The starting design is a 94-residue minibinder that sits against its target, a four-helix bundle protein from an unclassified member of the Verrucomicrobiota, mainly through its second helix. All structures and binding changes described here are computed predictions, not experimental observations.

Target sequence: MREDAPVYGALEKTDSTSNAQRSTPNAQQASRPRFDLEDQLLEFSARIVRFVDALPNTRAANHLTGQLLRCGTSPYGNHGEVEAAESRKDFVHKLKICLKELKETRRWLRLACRSSIVSAPKTAAILNETEELIRIFFSSIRTADKNAR

Starting design: GDDDDGGPNSPTARRNARIIAKLRRIIAALNAVYRAIMAALDRAERRVRRRGGGGSPRARRLLARIDRAIRRARPVYIVTYFQIKLIILDLRNQ

The two are predicted to dock like this:
């Protein structure tokens, strides 16, 4: 497990502190799926939870914790509505909601770092993942708008 | 048919249902390919780190290439997935 190492600096994975676990099946390697949207948003939400759990117990940090828990887990919570969309317009609207929450998450992460509540190295991985998700949702919305009839 | 593309049993609706079924199978294949790519990149990353060279300049360059491949593959996968879902929605609403 790469403790506090940016998941995005080398890979979006934590460092394993154990040996390869050769007596187990490939479950650890095969059980780290990165391949569908729901799983990625769940993993992102879990990283947000772990990020805020590491914040100090101060008034300012507790405020950021509340904001980040709300906005940072909302894209996962909204995933079901994206999957249940009934039309192109509804689908794009749901993607825009997720994008809005991701942009808010970015703002709170930047504030946490700028205010020195958390160091830049400890913020880098989750901020990079947030930026990546923002680009993905933004480009998907743009493509959907260009292909709209 | 005499169903002028208006009913749930029209020739157009039946054709669209068949296309949607194929698109869902394409999504399944897309998921499988992405999973395979990501598992291979994960194995490569672990191999570099296990050789005790994770801190060397060569190892850092290899890890950066792996990270870049991951970051390039993920947007392609998600955007493609969204585009297929949009096509399915368009067909359902014809």
């Amino acid at each position: 497990m790469r403790e506090d190492a940016p998941v995005y600096g080398a890979l979006e994975k934590t460092d394993s502190t154990s040996n390869a676990q050769r007596s187990t099946p490939n479950a650890q390697q095969a059980s780290r799926p990165r391949f569908d949207l729901e799983d990625q948003l769940l993993e992102f939400s879990a990283r947000i939870v772990r990020f805020v759990d590491a914040l100090p117990n101060t008034r300012a940090a507790n405020h950021l914790t509340g904001q980040l828990l709300r906005c940072g887990t909302s894209p996962y919570g909204n995933h079901g509505e994206v999957e249940a969309a009934e039309s192109r317009k509804d689908f794009v609207h749901k993607l825009k909601i997720c994008l809005k929450e991701l942009k808010e998450t970015r703002r709170w992460l930047r504030l946490a770092c700028r205010s020195s509540i958390v160091s830049a190295p400890k913020t880098a991985a989750i901020l990079n993942e947030t930026e990546e998700l923002i680009r993905i949702f933004f480009s998907s919305i743009r493509t959907a708008d260009k292909n709209a009839r | 048919g005499d169903d002028d593309d208006g009913g749930p049993n029209s020739p157009t609706a039946r054709r669209n249902a068949r296309i949607i079924a194929k698109l869902r199978r394409i999504i399944a294949a897309l998921n499988a390919v992405y999973r395979a790519i990501m598992a291979a990149l994960d194995r490569a990353e672990r191999r570099v780190r296990r050789r005790g060279g994770g801190g060397s300049p060569r190892a850092r360059r290899l890890l950066a290439r792996i990270d870049r491949a991951i970051r390039r593959a993920r947007p392609v996968y998600i955007v493609t997935y969204f585009q297929i879902k949009l096509i399915i929605l368009d067909l359902r609403n014809q």

Along that helix, binder P75, I78 and F82 cover a hydrophobic surface that includes target L37, F91, L95 and I136. Binder L86 lies against target R88, F91 and A144, and binder L89 meets target F91 and the A85–S87 loop. Binder R74, K85 and D90 form salt bridges with target E132, E83 and R88, respectively. From the first helix, binder Y34 reaches target F35 and Q40.

Each trial is made from and compared with the parent sequence, meaning the best design so far.

## Trial 1: R50G+F82Y

With R50G+F82Y in place, predicted binding stays level. Binder Y82 keeps the phenylalanine's contacts with target L37, F91 and L95, trading target F137 and S140 for V82 as the pose shifts. The site appears to tolerate the added hydroxyl. Binder position 50 has no stable contact in either form. Neither mutation is kept.

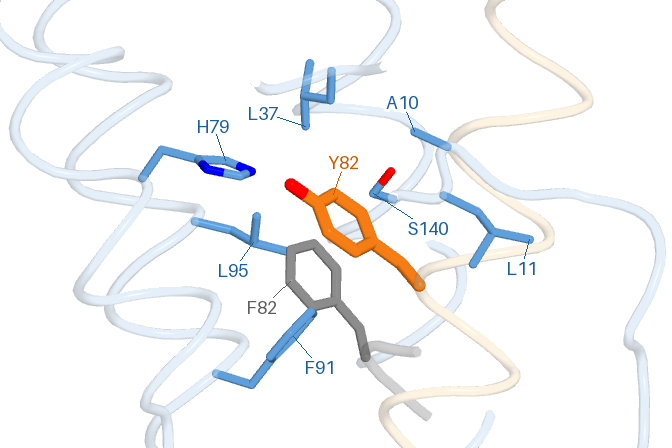
F82Y is shown near target L37, F91 and L95, with the old side chain gray, the new one orange and target residues blue. In every panel, a dashed line is a polar contact in that particular model; a bond that most other predictions lack is treated as absent in the text.

## Trial 2: E45Y+V79L

With E45Y+V79L, this binder is expected to grip the target about the same. Binder V79 only grazes target I136, S139 and S140, whereas the longer leucine rests on I136. Contacts lost elsewhere, with target T143 and A85, may offset that gain. Binder position 45 stays out of steady contact, and the parent sequence stands.

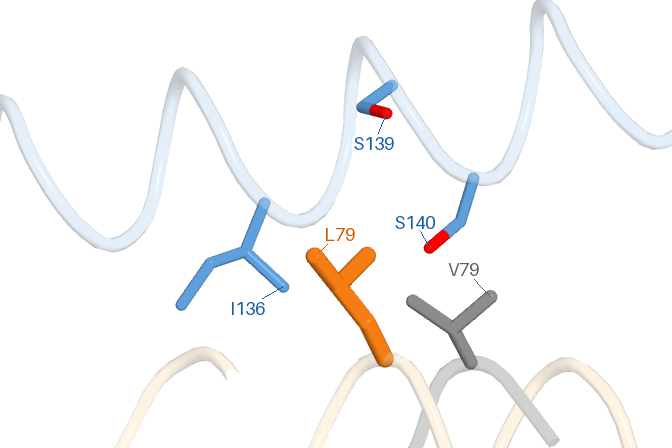
V79L is shown beside target I136, S139 and S140.

## Trial 3: L86P+L89A

There is reason to expect that L86P+L89A makes binding much weaker. Both binder leucines originally touch target F91, and the variant cannot be placed reliably. Proline may distort the helix while alanine removes hydrophobic surface, but the effects cannot be separated. The pair is discarded.

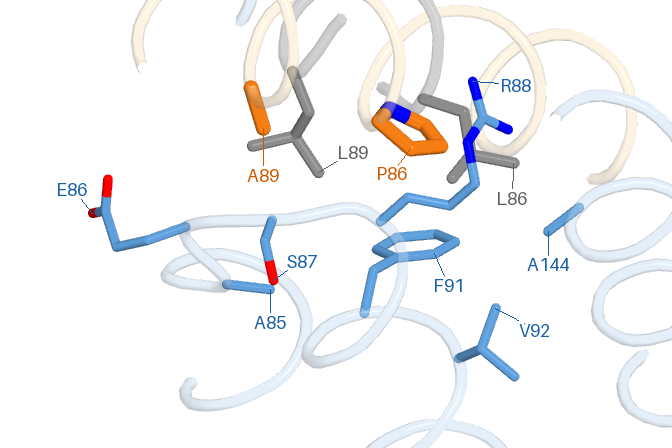
L86P and L89A appear with target A85–R88, F91 and A144.

## Trial 4: R35Y+D67L

The modelled interaction between the target and the R35Y+D67L variant is essentially unaffected. Binder R35 only brushes target F35, while tyrosine lies against target R34 and F35. Binder position 67 remains unengaged, and binder L89 loses target A85. The added aromatic contact brings no evident net benefit, and neither mutation is retained.

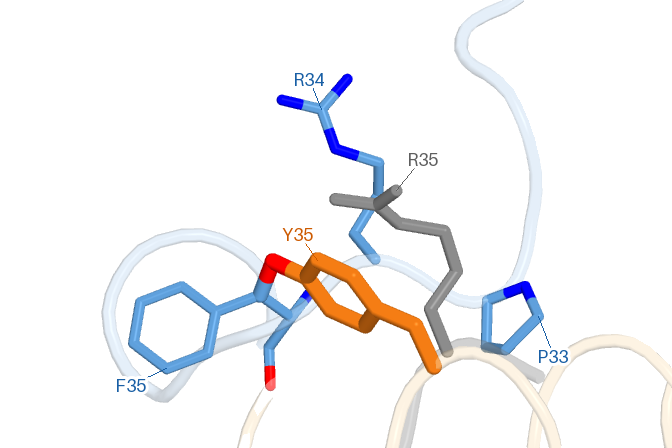
R35Y is drawn beside target P33, R34 and F35.

## Trial 5: R49K+Y77E

R49K+Y77E, compared with the parent sequence, is predicted to reduce affinity and is dropped. Binder Y77 touches target F35 and D36, but glutamate keeps only F35, possibly because the acidic D36 repels it. The salt bridge from binder R74 to target E132 also disappears. Binder position 49 has no lasting contact before or after.

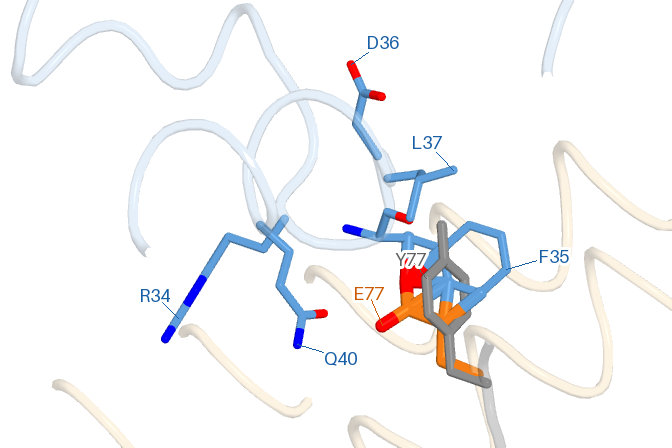
Y77E is shown with target F35, D36 and their neighbours.

## Trial 6: L86P+D90H

With L86P+D90H in place, predicted binding falls. In the parent sequence, both binder residues engage target R88, the leucine by packing and the aspartate by charge. The variant has no dependable bound structure, so helix distortion and a lost salt bridge are only plausible causes. It is set aside.

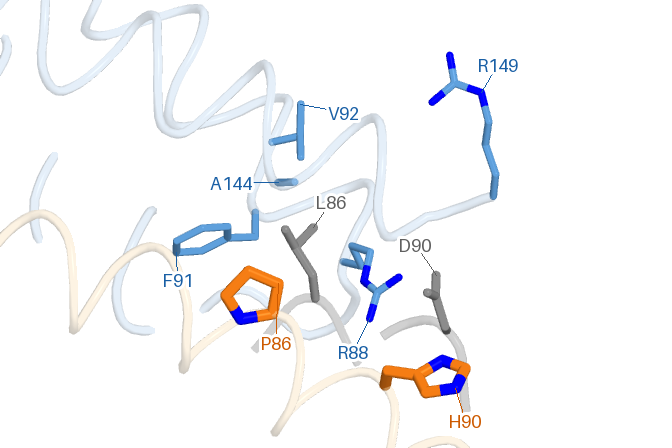
L86P and D90H appear near target R88, F91 and A144.

## Trial 7: E45L+L89G

With E45L+L89G, this binder is predicted to grip the target far worse, and its placement is uncertain. Binder E45 has no steady contact to lose, so L89G is the likelier cause. Glycine has no side chain to cover target F91 and the A85–S87 loop, and it tends to loosen helices. The parent sequence stays.

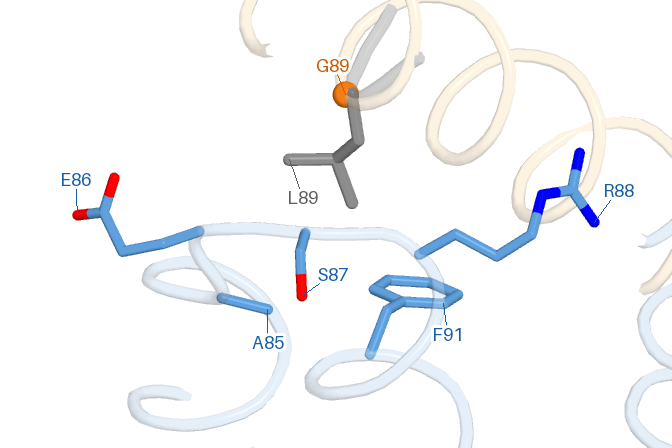
L89G is overlaid on the earlier design's pose beside target A85–R88 and F91.

## Trial 8: R50P+L63R

There is reason to expect that R50P+L63R makes binding neither stronger nor weaker. Neither binder position holds a stable target contact before or after, which may explain why such sharp chemical changes are tolerated. They are not carried forward.

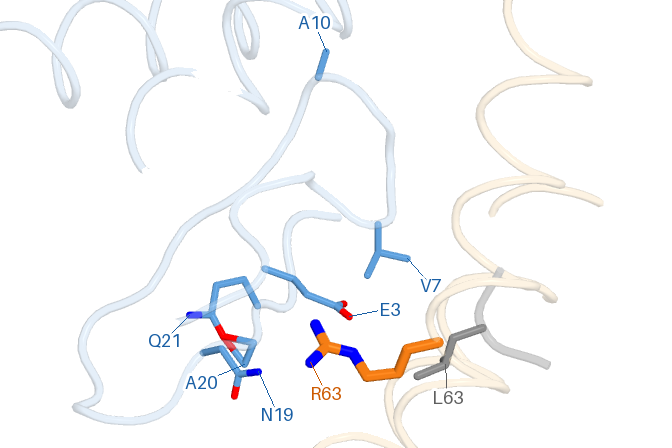
L63R is drawn with target E3, V7, A10 and N19–Q21.

## Trial 9: R74L+L86K

The computed interaction between the target and the R74L+L86K variant suffers greatly, and no reliable pose emerges. Leucine cannot reproduce the hydrogen bond from binder R74 to target Q40 or its salt bridge with target E132. Lysine at binder position 86 would put a positive charge beside target R88. Either change could contribute, and both are dropped.

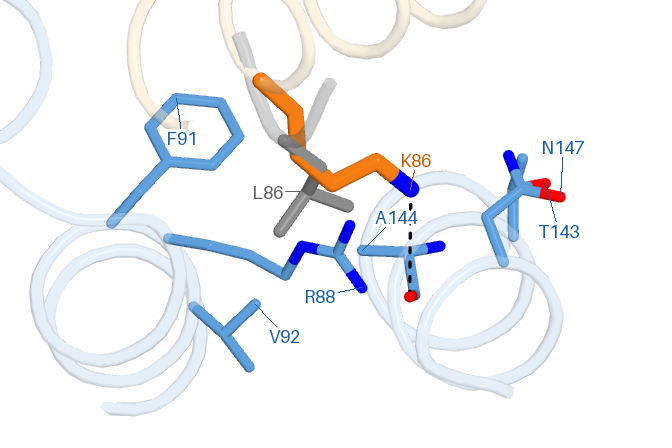
L86K is shown among target R88, F91, T143 and A144.

## Trial 10: P75M+L89W

P75M+L89W is predicted to reduce affinity sharply relative to the parent sequence. Binder P75 originally touches target I136, and binder L89 fits against target F91 and the adjacent loop. Tryptophan may be too bulky there, but the variant's pose is unresolved and methionine could also matter. Neither is kept.

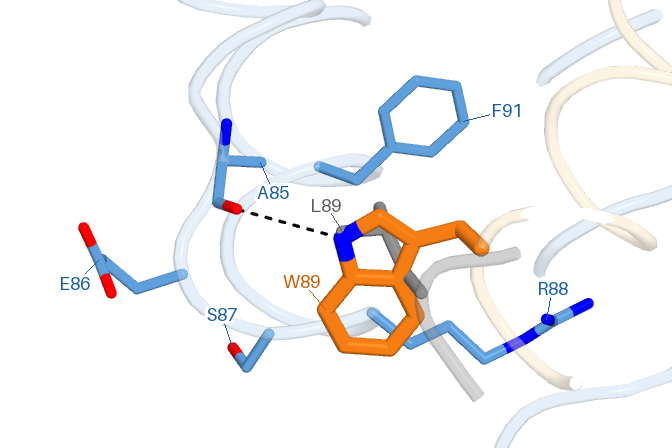
L89W appears beside target A85–R88 and F91.

## Trial 11: V79M+F82I

With V79M+F82I in place, modelled binding stays level. Binder M79 turns a glancing contact with target S139 into a closer one. Binder I82 retains target L37, F91, L95 and S140 but loses F137, suggesting that this site can do without an aromatic ring. The parent sequence is unchanged.

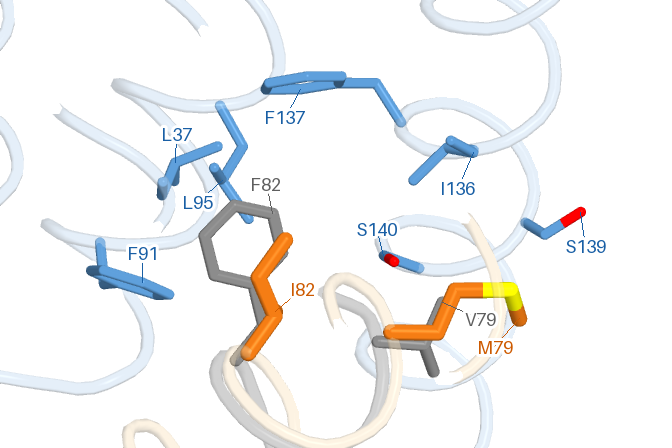
V79M and F82I are drawn with target L37, F91, L95, S139 and S140.

## Trial 12: R74Y+L89F

With R74Y+L89F, this binder is expected to grip the target worse. Tyrosine removes the charge that pairs with target E132, and a rigid phenylalanine may fit the target's A85–S87 loop less well than leucine. Without a trustworthy pose, both explanations are tentative. The pair is rejected.

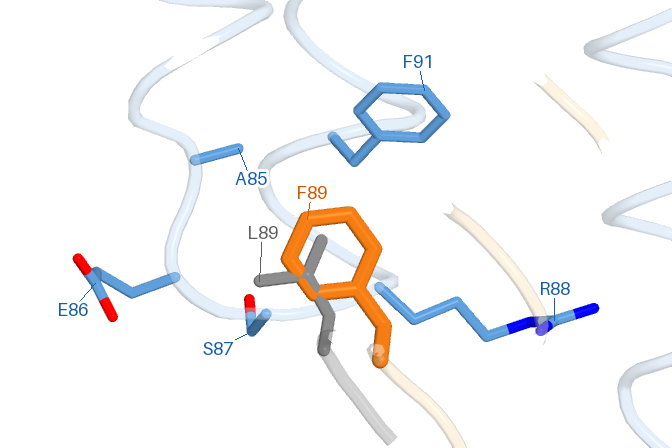
L89F is shown with target A85–R88 and F91.

## Trial 13: R74F+L86A

There is reason to expect that R74F+L86A makes binding much stronger. Binder F74 gives up the arginine's polar bonds to target Q40 and E132, and instead lies against target D36, L37, Q40 and I136, plausibly extending the hydrophobic interface. Binder A86 still touches target R88, F91 and A144.

The smaller alanine may let the helix settle closer: as the pose shifts, binder V79, F82 and K85 gain packing against target S139, V82 and E83, respectively. Neither mutation can be credited alone, and both enter the parent sequence.

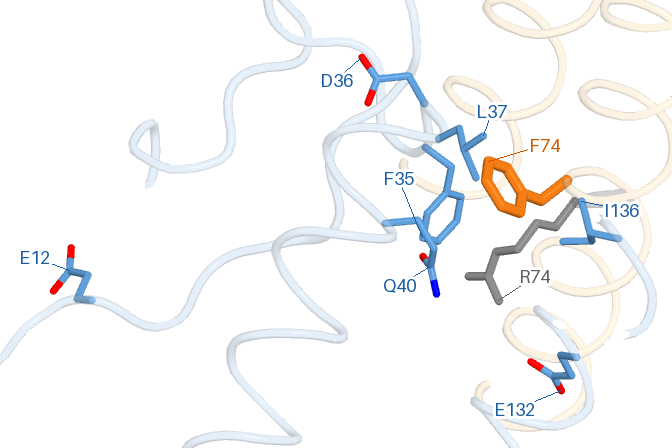
R74F is drawn among target D36, L37, Q40, E132 and I136.

## Trial 14: N31M+Y81H

The predicted interaction between the target and the N31M+Y81H variant is about unchanged. Histidine loses the hydrogen bond from binder Y81 to target E83, suggesting that this bond is dispensable. Binder position 31 makes no steady contact in either form. Neither mutation is adopted.

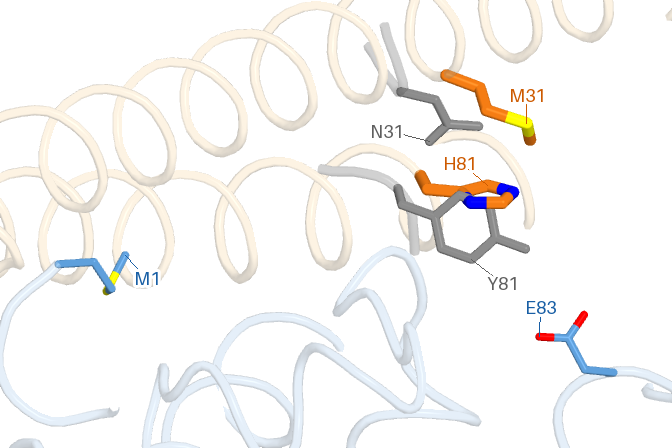
N31M and Y81H appear with target M1 and E83.

## Trial 15: N31Y+P75R

N31Y+P75R, compared with the parent sequence, is predicted to enhance affinity. Binder position 31, previously unengaged, now grazes target V7 and F35. Binder R75 keeps the proline's contact with target I136 and adds target R135, although this brings like charges together. Binder R71 loses a salt bridge with target E132.

These contacts do not clearly explain the gain, which may come from removing a proline within the helix. Both mutations are carried forward.

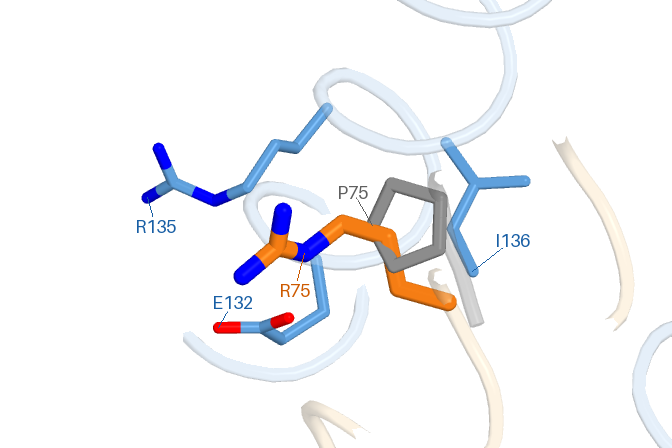
P75R is shown beside target E132, R135 and I136.

## Trial 16: A86T+L89I

With A86T+L89I in place, predicted binding falls. Binder T86 loses target F91, while binder I89 keeps target S87 and F91 but loses A85, E86 and R88. Both new side chains branch close to the backbone, which may suit neither the helix nor this surface. The parent sequence stands.

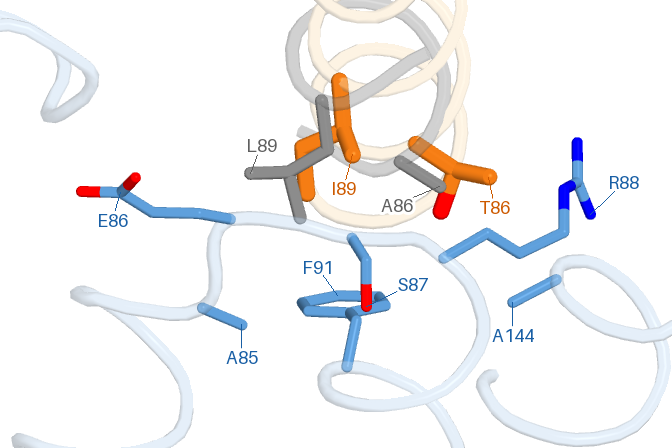
A86T and L89I are drawn with target A85–R88, F91 and A144.

## Trial 17: Y81K+I87Q

With Y81K+I87Q, this binder is predicted to grip the target better. Binder K81 exchanges the tyrosine's hydrogen bond to target E83 for a salt bridge with target D36, and binder Y77 gains packing and a hydrogen bond to the same aspartate. Binder position 87 only skims target R88 before and after. The bonds around target D36 are a plausible cause, though Y81K is not tested alone. Both mutations join the parent sequence.

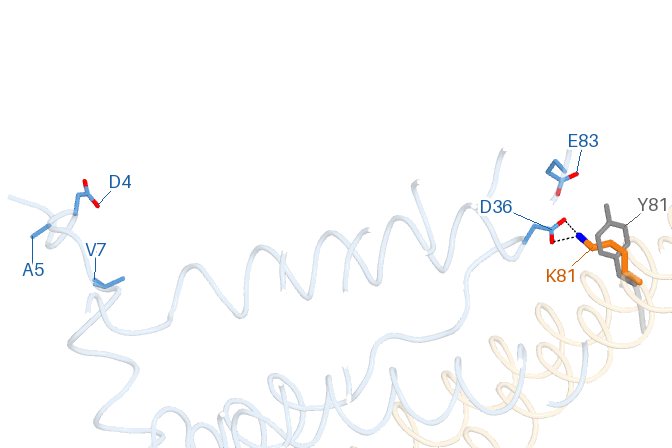
Y81K appears with target D36 and E83.

## Trial 18: V79Q+L89G

There is reason to expect that V79Q+L89G makes binding much weaker. Binder Q79 adds a hydrogen bond to target S139 but loses the valine's contact with target S140. Binder G89 only brushes target E86–R88, where leucine covers those residues along with A85 and F91. As in trial 7, losing the leucine is the likelier cause. The pair is discarded.

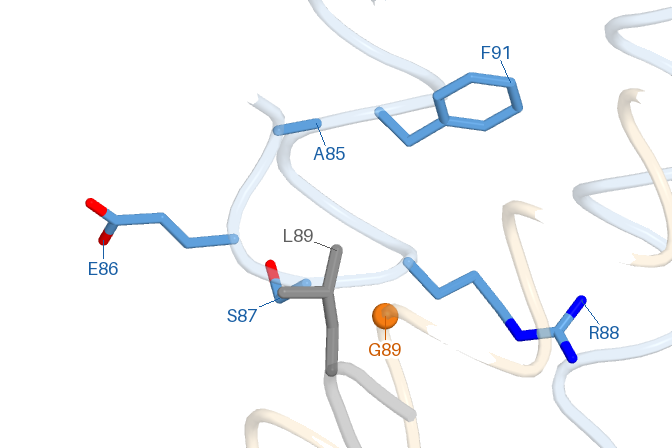
L89G is shown next to target A85–R88 and F91.

## The resulting design

The best design is that of trial 17, which carries N31Y+R74F+P75R+Y81K+L86A+I87Q. It is predicted to bind far better than the starting design, and its interface is modelled with confidence.

Final sequence: GDDDDGGPNSPTARRNARIIAKLRRIIAALYAVYRAIMAALDRAERRVRRRGGGGSPRARRLLARIDRAIRRAFRVYIVTKFQIKAQILDLRNQ

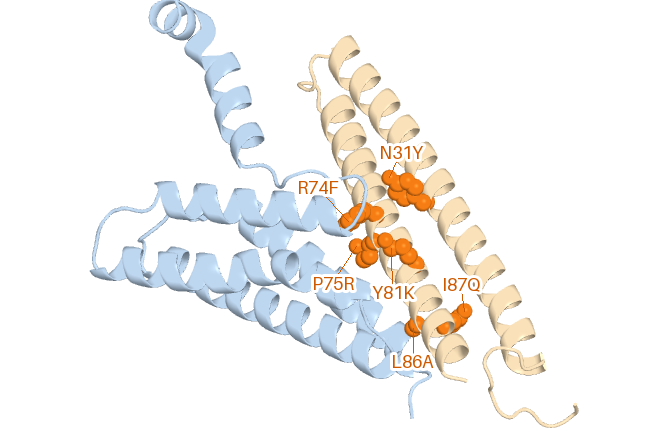
The whole complex is shown with the target pale blue, the binder pale orange and the side chains that differ from the start as orange spheres.

## What this target wants from a binder

The predictions favor a helix with a continuous hydrophobic face. Binder F74 and I78 cover target L37 and I136, and binder position 82 covers target L37, F91 and L95, where phenylalanine, tyrosine and isoleucine all appear acceptable. Near target F91, the favored binder residues are a small alanine at 86 and leucine at 89. Every variant that replaces this leucine fares worse, whether with a smaller, aromatic or differently branched residue, although each also carries a second mutation.

Around that face, the favored design pairs binder K81, K85 and D90 with the opposite charges of target D36, E83 and R88, and binder Y77 hydrogen bonds to target D36. The predictions lean against proline at binder positions 75 and 86, glutamate at 77, and lysine or threonine at 86, all inferred from paired mutations. Most consistently, they favor keeping binder L89 against target F91 and the A85–S87 loop.